# Designing a three-helix minibinder for an Algoriphagus PBP domain

The target is a PBP domain-containing protein from Algoriphagus, and the sequence shown may be just one domain of it. The binder is a 65-residue minibinder.

Target sequence: MKTWYLIVLGLLAAHLSYAQKSDIGELDFIINVNGVTELPQSEILKTFKNGRSLWDSNQKVIIVLPAKNSSLASDVANNLYNTSVSGMQKFWLALVFQGRSSPPVFLQSAKDIVEYVENNPGAIAAIPAGSIEIPSNLKLSIK

Starting binder sequence: QPVELSESVKARIRAFLKKELGASDERIDFYIKVYEGMSTGEESDEEIMEFWREAVDIYLAALAQ

Predicted structure:
Amino acid sequence: MKTWYLIVLGLLAAHLSYAQKSDIGELDFIINVNGVTELPQSEILKTFKNGRSLWDSNQKVIIVLPAKNSSLASDVANNLYNTSVSGMQKFWLALVFQGRSSPPVFLQSAKDIVEYVENNPGAIAAIPAGSIEIPSNLKLSIK
Amino acid sequence: QPVELSESVKARIRAFLKKELGASDERIDFYIKVYEGMSTGEESDEEIMEFWREAVDIYLAALAQ
């Protein structure tokens, strides 16, 4: 058995572990959906990664993410999507090709993101934990 | 500020997406606007085309499943 074989197996195992690991505890979530103040981790991941278009109430889902040049973008891409900022953007464009979801709104600052969610029913956003004080009525708890 | 791609780059994207996706001009215009909302305006033409190729590859891989 050759050392390159072990390297290939190690890269594959790391790839699978990386692909399954999202550390959303490193993020704060901001939501404006009536009656929704808490969601299980699996539902949050489904919403951001599986192209969800509607809440259970039939309100349209609006995904809000940090823009590419935002200081917030890398931590969100890494902890939510397990990829680079560019990888997150390619993922979303590919979802748009599938017709499963509207494209995200990309905003520069935590302040702009909180204000957008506050003003847009159906919006959900992700930012790095502690980036800004989130009004209690907009903070999504992870169940 | 939203970025607007040059007409020459838009034409390259359109030709590529027609070939790969068979998309209508209207849908391609929508996809280009989505990209313009993601772009910083600092990307080279070749970086832009690589981004689109990789996004299409992700989509095609998803279809194969």

The site is mostly a target helix running from Ser86 to Gln98, flanked by Lys68 and Asn69 in one loop, Pro103 in another, and Phe106 in a strand. Much of it is greasy, with lysines at Lys68 and Lys90. The binder meets it with three helices and the loop after the second.

All structures and binding changes here were computed, not measured in a laboratory. Each design below made two changes to the best design so far, and was compared with it.

## 1. F51W and A62S

Both positions are in the binder's third helix. Phe51 packed against the target's Gln89, Lys90 and Leu93, while Ala62 only grazed Gln98. F51W put in a larger aromatic ring, and A62S a small polar side chain.

Note on F51W with A62S: predicted binding went down, and by a lot. The model gave no reliable placement, so there are no new contacts to read. Tryptophan's extra bulk may have been hard to fit. The starting design remained the best.

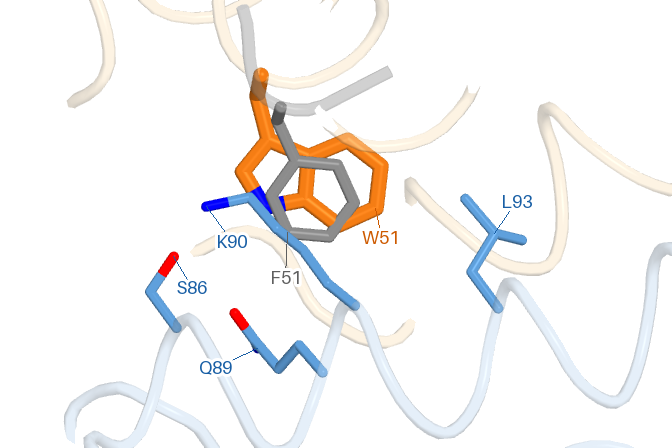
Close-up of F51W near the target's Ser86, Gln89, Lys90 and Leu93, with the old side chain gray, the new one orange and the target's residues blue. These views use one predicted model apiece and draw its polar contacts as dashes; the text counts only contacts that most of the models share.

## 2. A15V and T40D

Ala15, in the first helix, had no steady contact with the target. Thr40, in the loop after helix 2, lay against the target's Lys68 and Asn69. T40D placed a negative charge there.

In silico, A15V and T40D together should raise affinity for the target. Asp40 kept both of Thr40's contacts, Val15 still touched nothing steadily, and the binder's Val34 now also reached Val96. An acid beside Lys68 is a plausible source of the gain, but the pair was not separated. Both changes were carried forward.

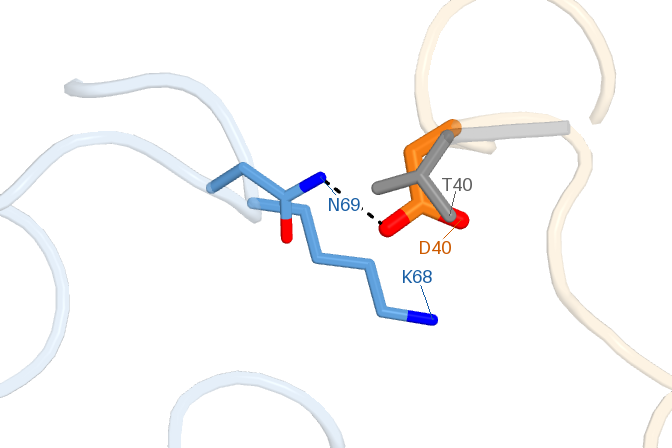
Close-up of T40D with the target's Lys68 and Asn69.

## 3. D40L and E54R

D40L replaced the new acid, which sat against Lys68 and Asn69, with a greasy side chain. E54R reversed the charge of Glu54, a helix 3 residue that formed a salt bridge with the target's Lys90.

The binder bearing D40L and E54R was predicted to underperform the best design so far by a wide margin. Its pose was too uncertain to show new contacts. Arginine would probably repel Lys90, though D40L may have contributed. Neither change was kept.

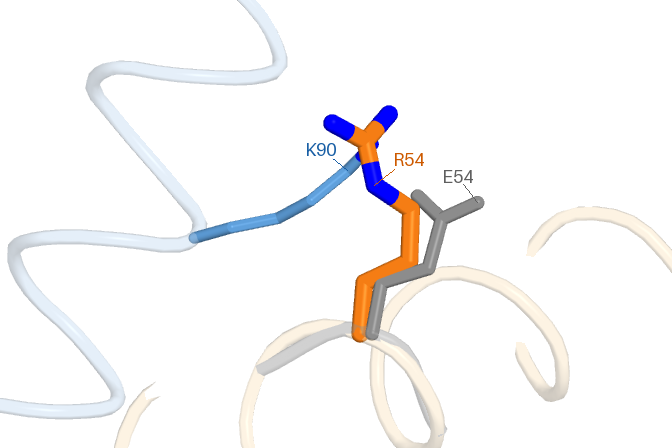
Close-up of E54R, laid onto the earlier design's pose, with the target's Lys90.

## 4. E54K and A55S

Glu54 again faced a swap to a positive charge, this time lysine. Its neighbor Ala55, which packed on the target's Lys90 and Leu93, became the slightly larger, polar serine.

It seems from the modelling that the variant with E54K and A55S binds the target far less strongly than the best design so far. No dependable pose emerged. Setting lysine against Lys90 probably hurt, but the share due to A55S is unknown. The best design stood.

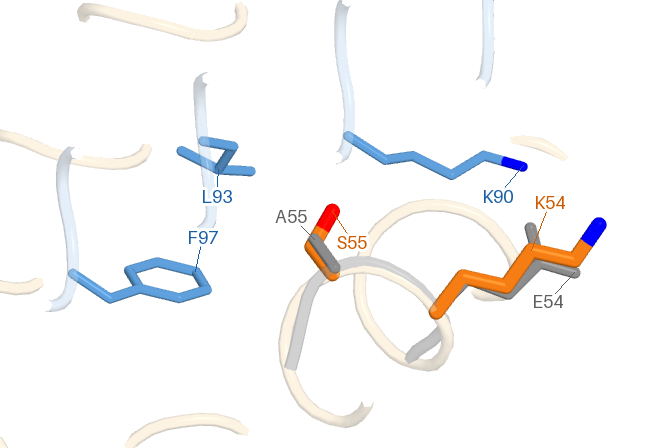
Close-up of E54K and A55S, laid onto the earlier design's pose, with the target's Lys90, Leu93 and Phe97.

## 5. V34T and M38E

Both positions are in helix 2. Val34 packed on the target's Leu93, Val96 and Pro103. Met38 packed on Gln89 and Phe106, and its backbone hydrogen-bonded to Gln89. V34T brought in polarity, and M38E a negative charge.

Note on V34T with M38E: predicted binding went down steeply. The model could not settle on a placement. Both changes put more polar groups among largely greasy neighbors, a likely cost. Both were dropped.

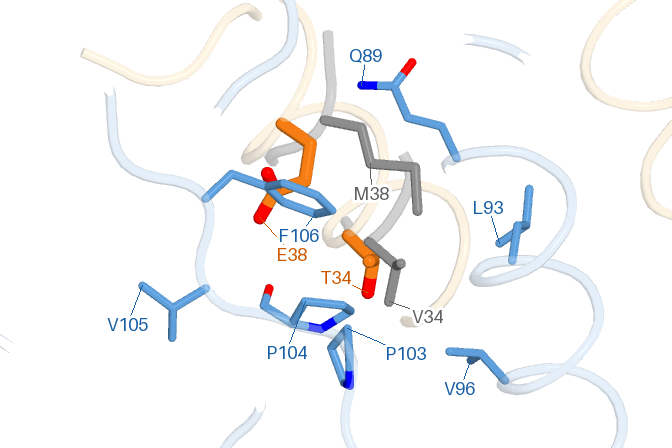
Close-up of V34T and M38E, laid onto the earlier design's pose, with target residues including Leu93, Val96, Pro103 and Phe106.

## 6. A55L and A61M

A55L enlarged the small helix 3 side chain that touched the target's Lys90 and Leu93. A61M enlarged another alanine in that helix, one with no steady target contact.

In silico, A55L and A61M together should lower affinity for the target severely. Leu55 did gain contacts with Ala94 and Phe97, and Met61 still made none. Elsewhere, though, the binder's Val34 lost Val96, Val56 lost Phe97 and Ile58 lost Ala94. The added bulk may have disturbed the surrounding packing. The best design did not change.

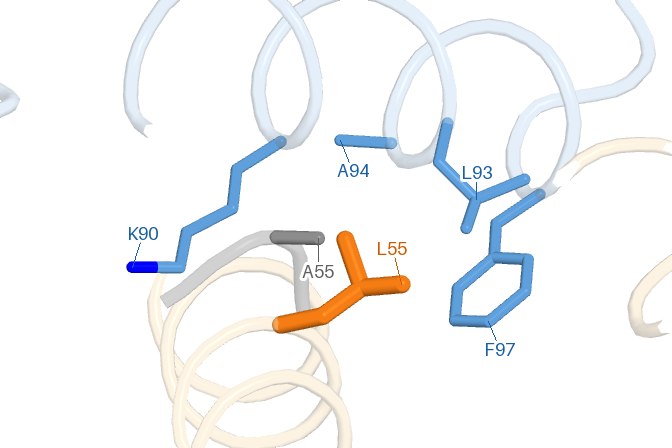
Close-up of A55L with the target's Lys90, Leu93, Ala94 and Phe97.

## 7. W52F and E54D

Trp52, in helix 3, packed on the target's Leu93 and Phe97, and W52F exchanged it for a smaller aromatic. E54D shortened the acid paired with Lys90 but kept its charge.

The binder bearing W52F and E54D was predicted to outperform the best design so far. Phe52 kept Leu93 but gave up Phe97, while Asp54 held the salt bridge with Lys90. Ala55 gained Phe97 and lost its packing on Lys90. The smaller ring may have let helix 3 sit better, though the two changes were never tested apart. Both were carried forward.

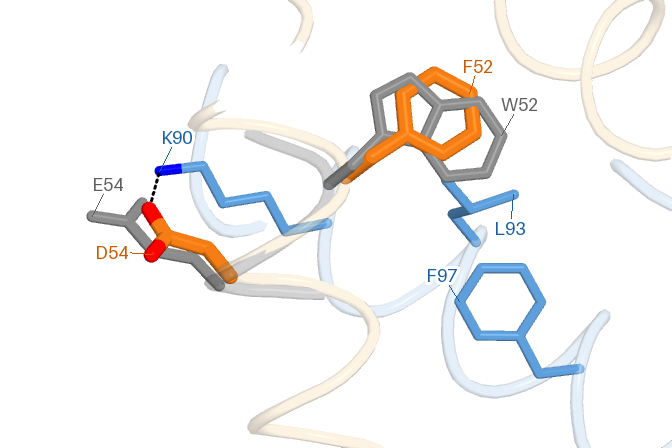
Close-up of W52F and E54D with the target's Lys90, Leu93 and Phe97.

## 8. A55M and V56A

Ala55 now packed on the target's Leu93 and Phe97, and its neighbor Val56 also packed on Phe97. A55M lengthened the first side chain, and V56A trimmed the second.

It seems from the modelling that the variant with A55M and V56A binds the target far less strongly than the best design so far. It had no trustworthy pose. Methionine may be too big for this spot, and the smaller Ala56 would offer Phe97 less surface. Neither change was kept.

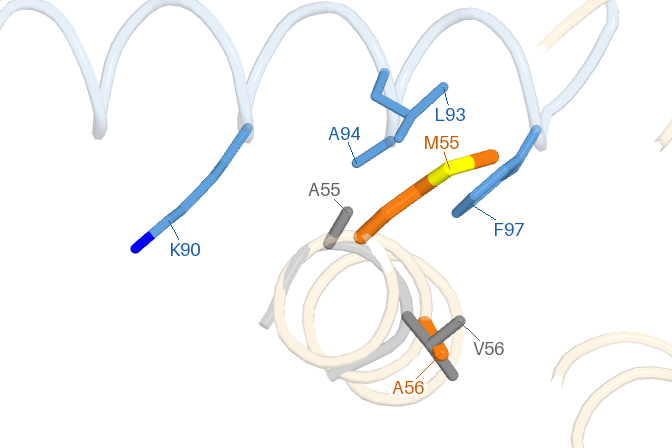
Close-up of A55M and V56A, laid onto the earlier design's pose, with the target's Lys90, Leu93, Ala94 and Phe97.

## 9. L17M and F51R

Leu17, in helix 1, only brushed the target's Phe97. Phe51 still packed on Gln89, Lys90 and Leu93, and F51R replaced its ring with a long, positively charged side chain.

Note on L17M with F51R: predicted binding went down sharply, with no reliable pose. An arginine close to Lys90 would likely meet repulsion as well as lose the greasy ring. The best design stayed in place.

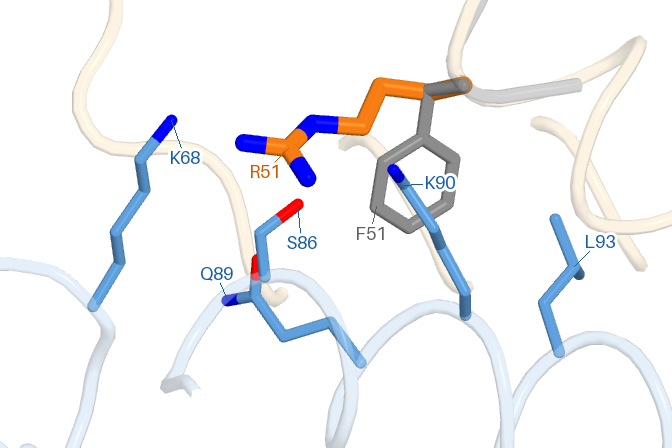
Close-up of F51R, laid onto the earlier design's pose, with target residues including Gln89, Lys90 and Leu93.

## 10. V34F and E43L

V34F put a large ring where valine had packed on the target's Leu93, Val96 and Pro103. E43L removed the loop acid that formed a salt bridge with Lys68.

In silico, V34F and E43L together should lower affinity for the target, though less drastically than the changes in design 9. Phe34 kept the old contacts and added Trp92, Pro104 and Phe106. Leu43 merely grazed Lys68, and the binder's Met38 lost Trp92 and Leu93. Losing the salt bridge may have outweighed the ring's wider reach. Both changes were set aside.

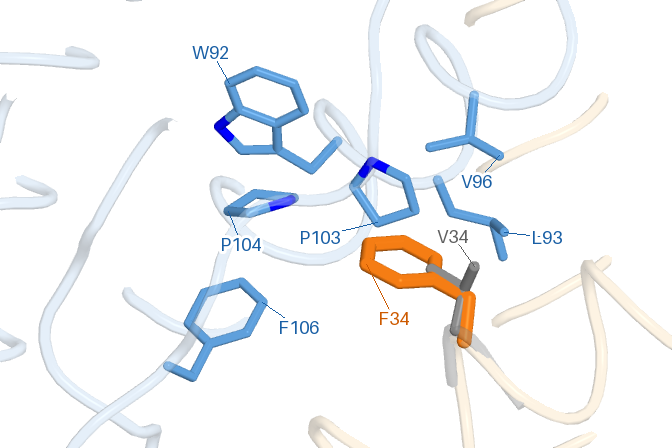
Close-up of V34F with target residues including Trp92, Leu93, Val96, Pro103 and Phe106.

## 11. R27A and F52M

Arg27, in helix 2, lightly touched the target's Val96. Phe52 packed on Leu93, and F52M offered a flexible greasy side chain instead.

The binder bearing R27A and F52M was predicted to perform about like the best design so far. Ala27 had no steady contact, while Met52 still packed on Leu93. Position 52 may simply need something greasy, although two small opposing effects could also cancel. The changes were not carried forward.

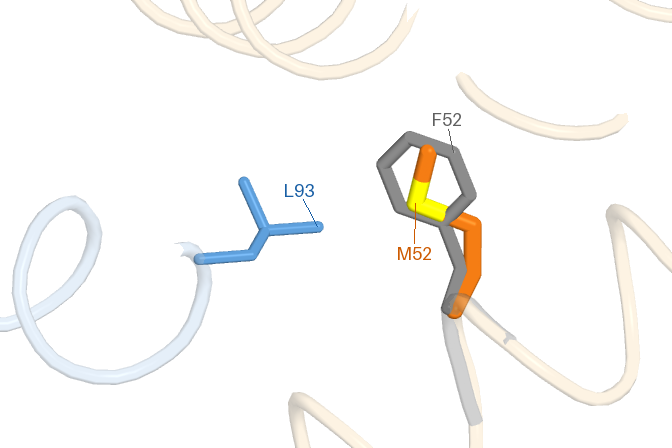
Close-up of F52M, with the old binder laid onto the new pose, and the target's Leu93.

## 12. Y31R and F51S

Tyr31, in helix 2, packed on the target's Val96 and Phe97, and Y31R made it charged. F51S cut the ring at position 51 down to a small polar group.

It seems from the modelling that the variant with Y31R and F51S binds the target far less strongly than the best design so far. Arg31's side chain hydrogen-bonded to the backbone of Phe97 but lost Val96, and Ser51 only skimmed Lys90 and Leu93. Some neighbors gained contacts and others lost them. Serine is probably too small to replace the ring's packing. The best design held.

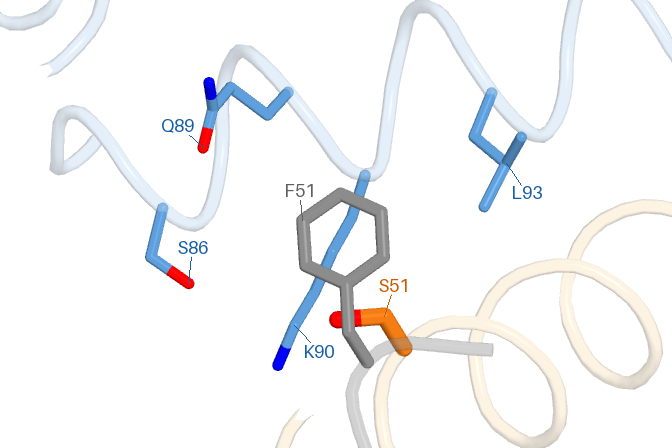
Close-up of F51S with the target's Ser86, Gln89, Lys90 and Leu93.

## 13. R27M and I58R

R27M made the lightly touching Arg27 greasy. Ile58, in helix 3, packed on the target's Lys90 and Ala94, and I58R gave it a positive charge.

Note on R27M with I58R: predicted binding went down heavily, and the pose was unreliable. Arginine beside Lys90 suggests charge repulsion, though R27M cannot be ruled out as a contributor. Both changes were rejected.

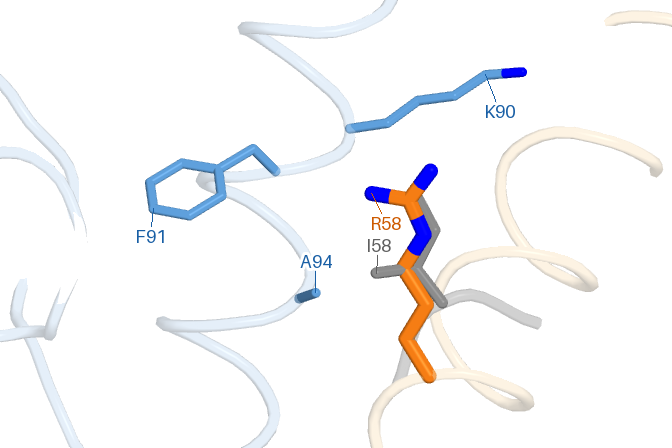
Close-up of I58R with the target's Lys90, Phe91 and Ala94.

## 14. D40Q and F51T

D40Q kept a polar side chain against Lys68 and Asn69 but removed its charge. F51T replaced the ring that packed on Gln89, Lys90 and Leu93 with a small side chain.

In silico, D40Q and F51T together should lower affinity for the target greatly. Gln40 kept Asn69 but lost Lys68, and Thr51 made only slight contact with Lys90 and Leu93. Met38 also lost Trp92 and Leu93, while Phe52 gained Phe97. The lost ring is a likely cause, perhaps along with the lost charge. The best design was unchanged.

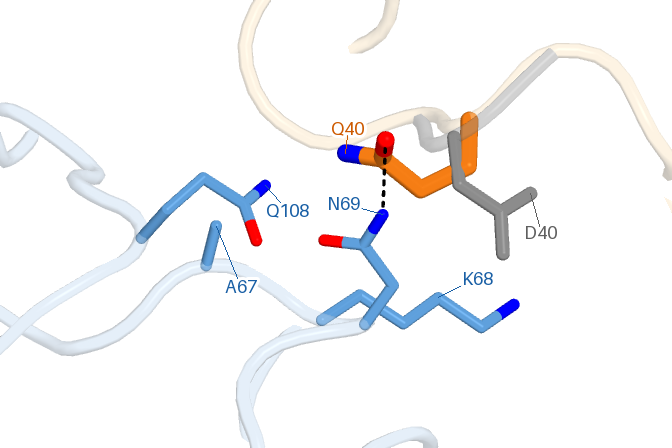
Close-up of D40Q with the target's Ala67, Lys68, Asn69 and Gln108.

## 15. L21V and I58K

Leu21, in helix 1, packed on the target's Phe97, and L21V shortened it. I58K placed a lysine where isoleucine had packed on Lys90 and Ala94.

The binder bearing L21V and I58K was predicted to underperform the best design so far by a wide margin. Val21 lost its steady contact with Phe97. Lys58 still touched Lys90 and Ala94, but the binder's Tyr59 lost Ala94. Two lysines side by side would be expected to repel. Neither change was adopted.

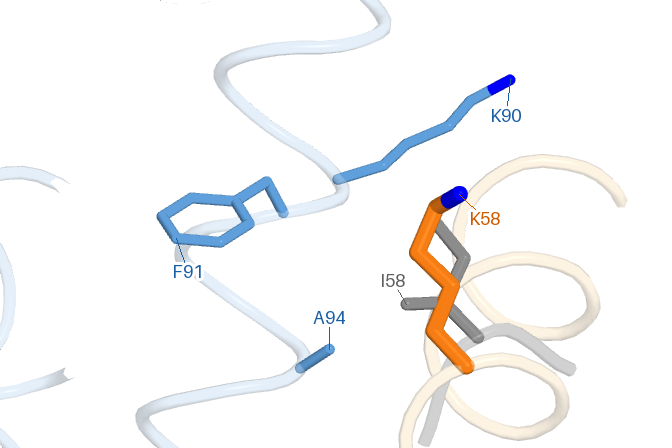
Close-up of I58K with the target's Lys90, Phe91 and Ala94.

## 16. Y31L and M38Q

Y31L removed an aromatic ring that packed on the target's Val96 and Phe97. M38Q made Met38 polar; it had packed on Gln89, Trp92, Leu93 and Phe106, with its backbone hydrogen-bonded to Gln89.

It seems from the modelling that the variant with Y31L and M38Q binds the target far less strongly than the best design so far. Leu31 kept both contacts, and Gln38 kept the backbone bond but lost Trp92 and Leu93. Arg27 gained contact with Phe97, including a side-chain hydrogen bond to its backbone. Glutamine's polarity probably suits this greasy patch poorly. Both changes were discarded.

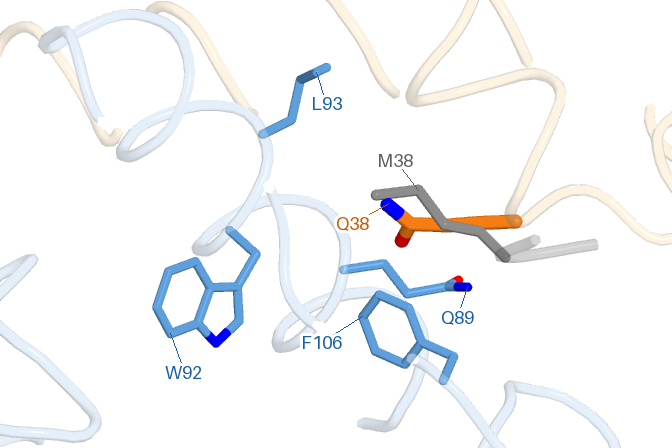
Close-up of M38Q with the target's Gln89, Trp92, Leu93 and Phe106.

## The best design overall

The best design was the one reached in design 7, carrying A15V, T40D, W52F and E54D. It was predicted to bind far more strongly than the starting design, through a confidently modelled interface.

Final binder sequence: QPVELSESVKARIRVFLKKELGASDERIDFYIKVYEGMSDGEESDEEIMEFFRDAVDIYLAALAQ

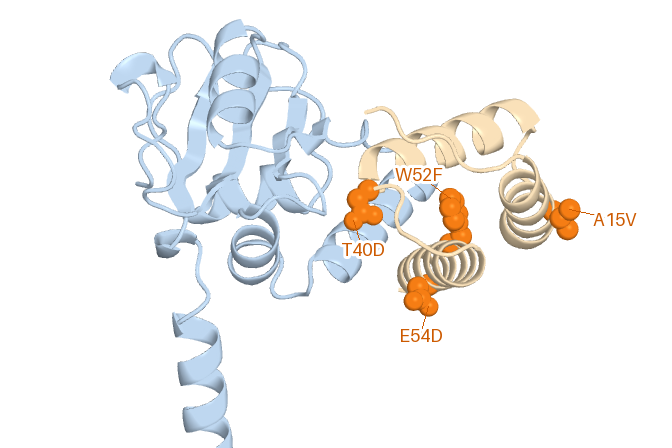
The whole final complex, with the target pale blue, the binder pale orange, and the side chains that differ from the start shown as orange spheres.

## What this target wants from a binder

The predictions favor a greasy core with acids at its edges. Because changes came in pairs, the lessons for single positions remain tentative.

Phe51, against Gln89, Lys90 and Leu93, looks like an anchor: every design that replaced it, whether with a larger ring, a charge or a small polar group, fared far worse. Position 52 seems more tolerant, since phenylalanine and methionine came out about level. Position 55 appears to want alanine, as serine, leucine and methionine all appeared in losing designs.

In helix 2, the predictions favor valine at 34 and methionine at 38, facing target residues such as Leu93 and Phe106. Polar replacements at both accompanied large losses. Tyr31 and, in helix 1, Leu21 are also best left alone, as each packs near Phe97.

Near Lys90, an acid at 54 and a greasy side chain at 58 are favored, and added positive charge at 51, 54 or 58 is best avoided. Near Lys68, the predictions favor keeping Asp40 and Glu43, since the designs that removed either acid lost ground.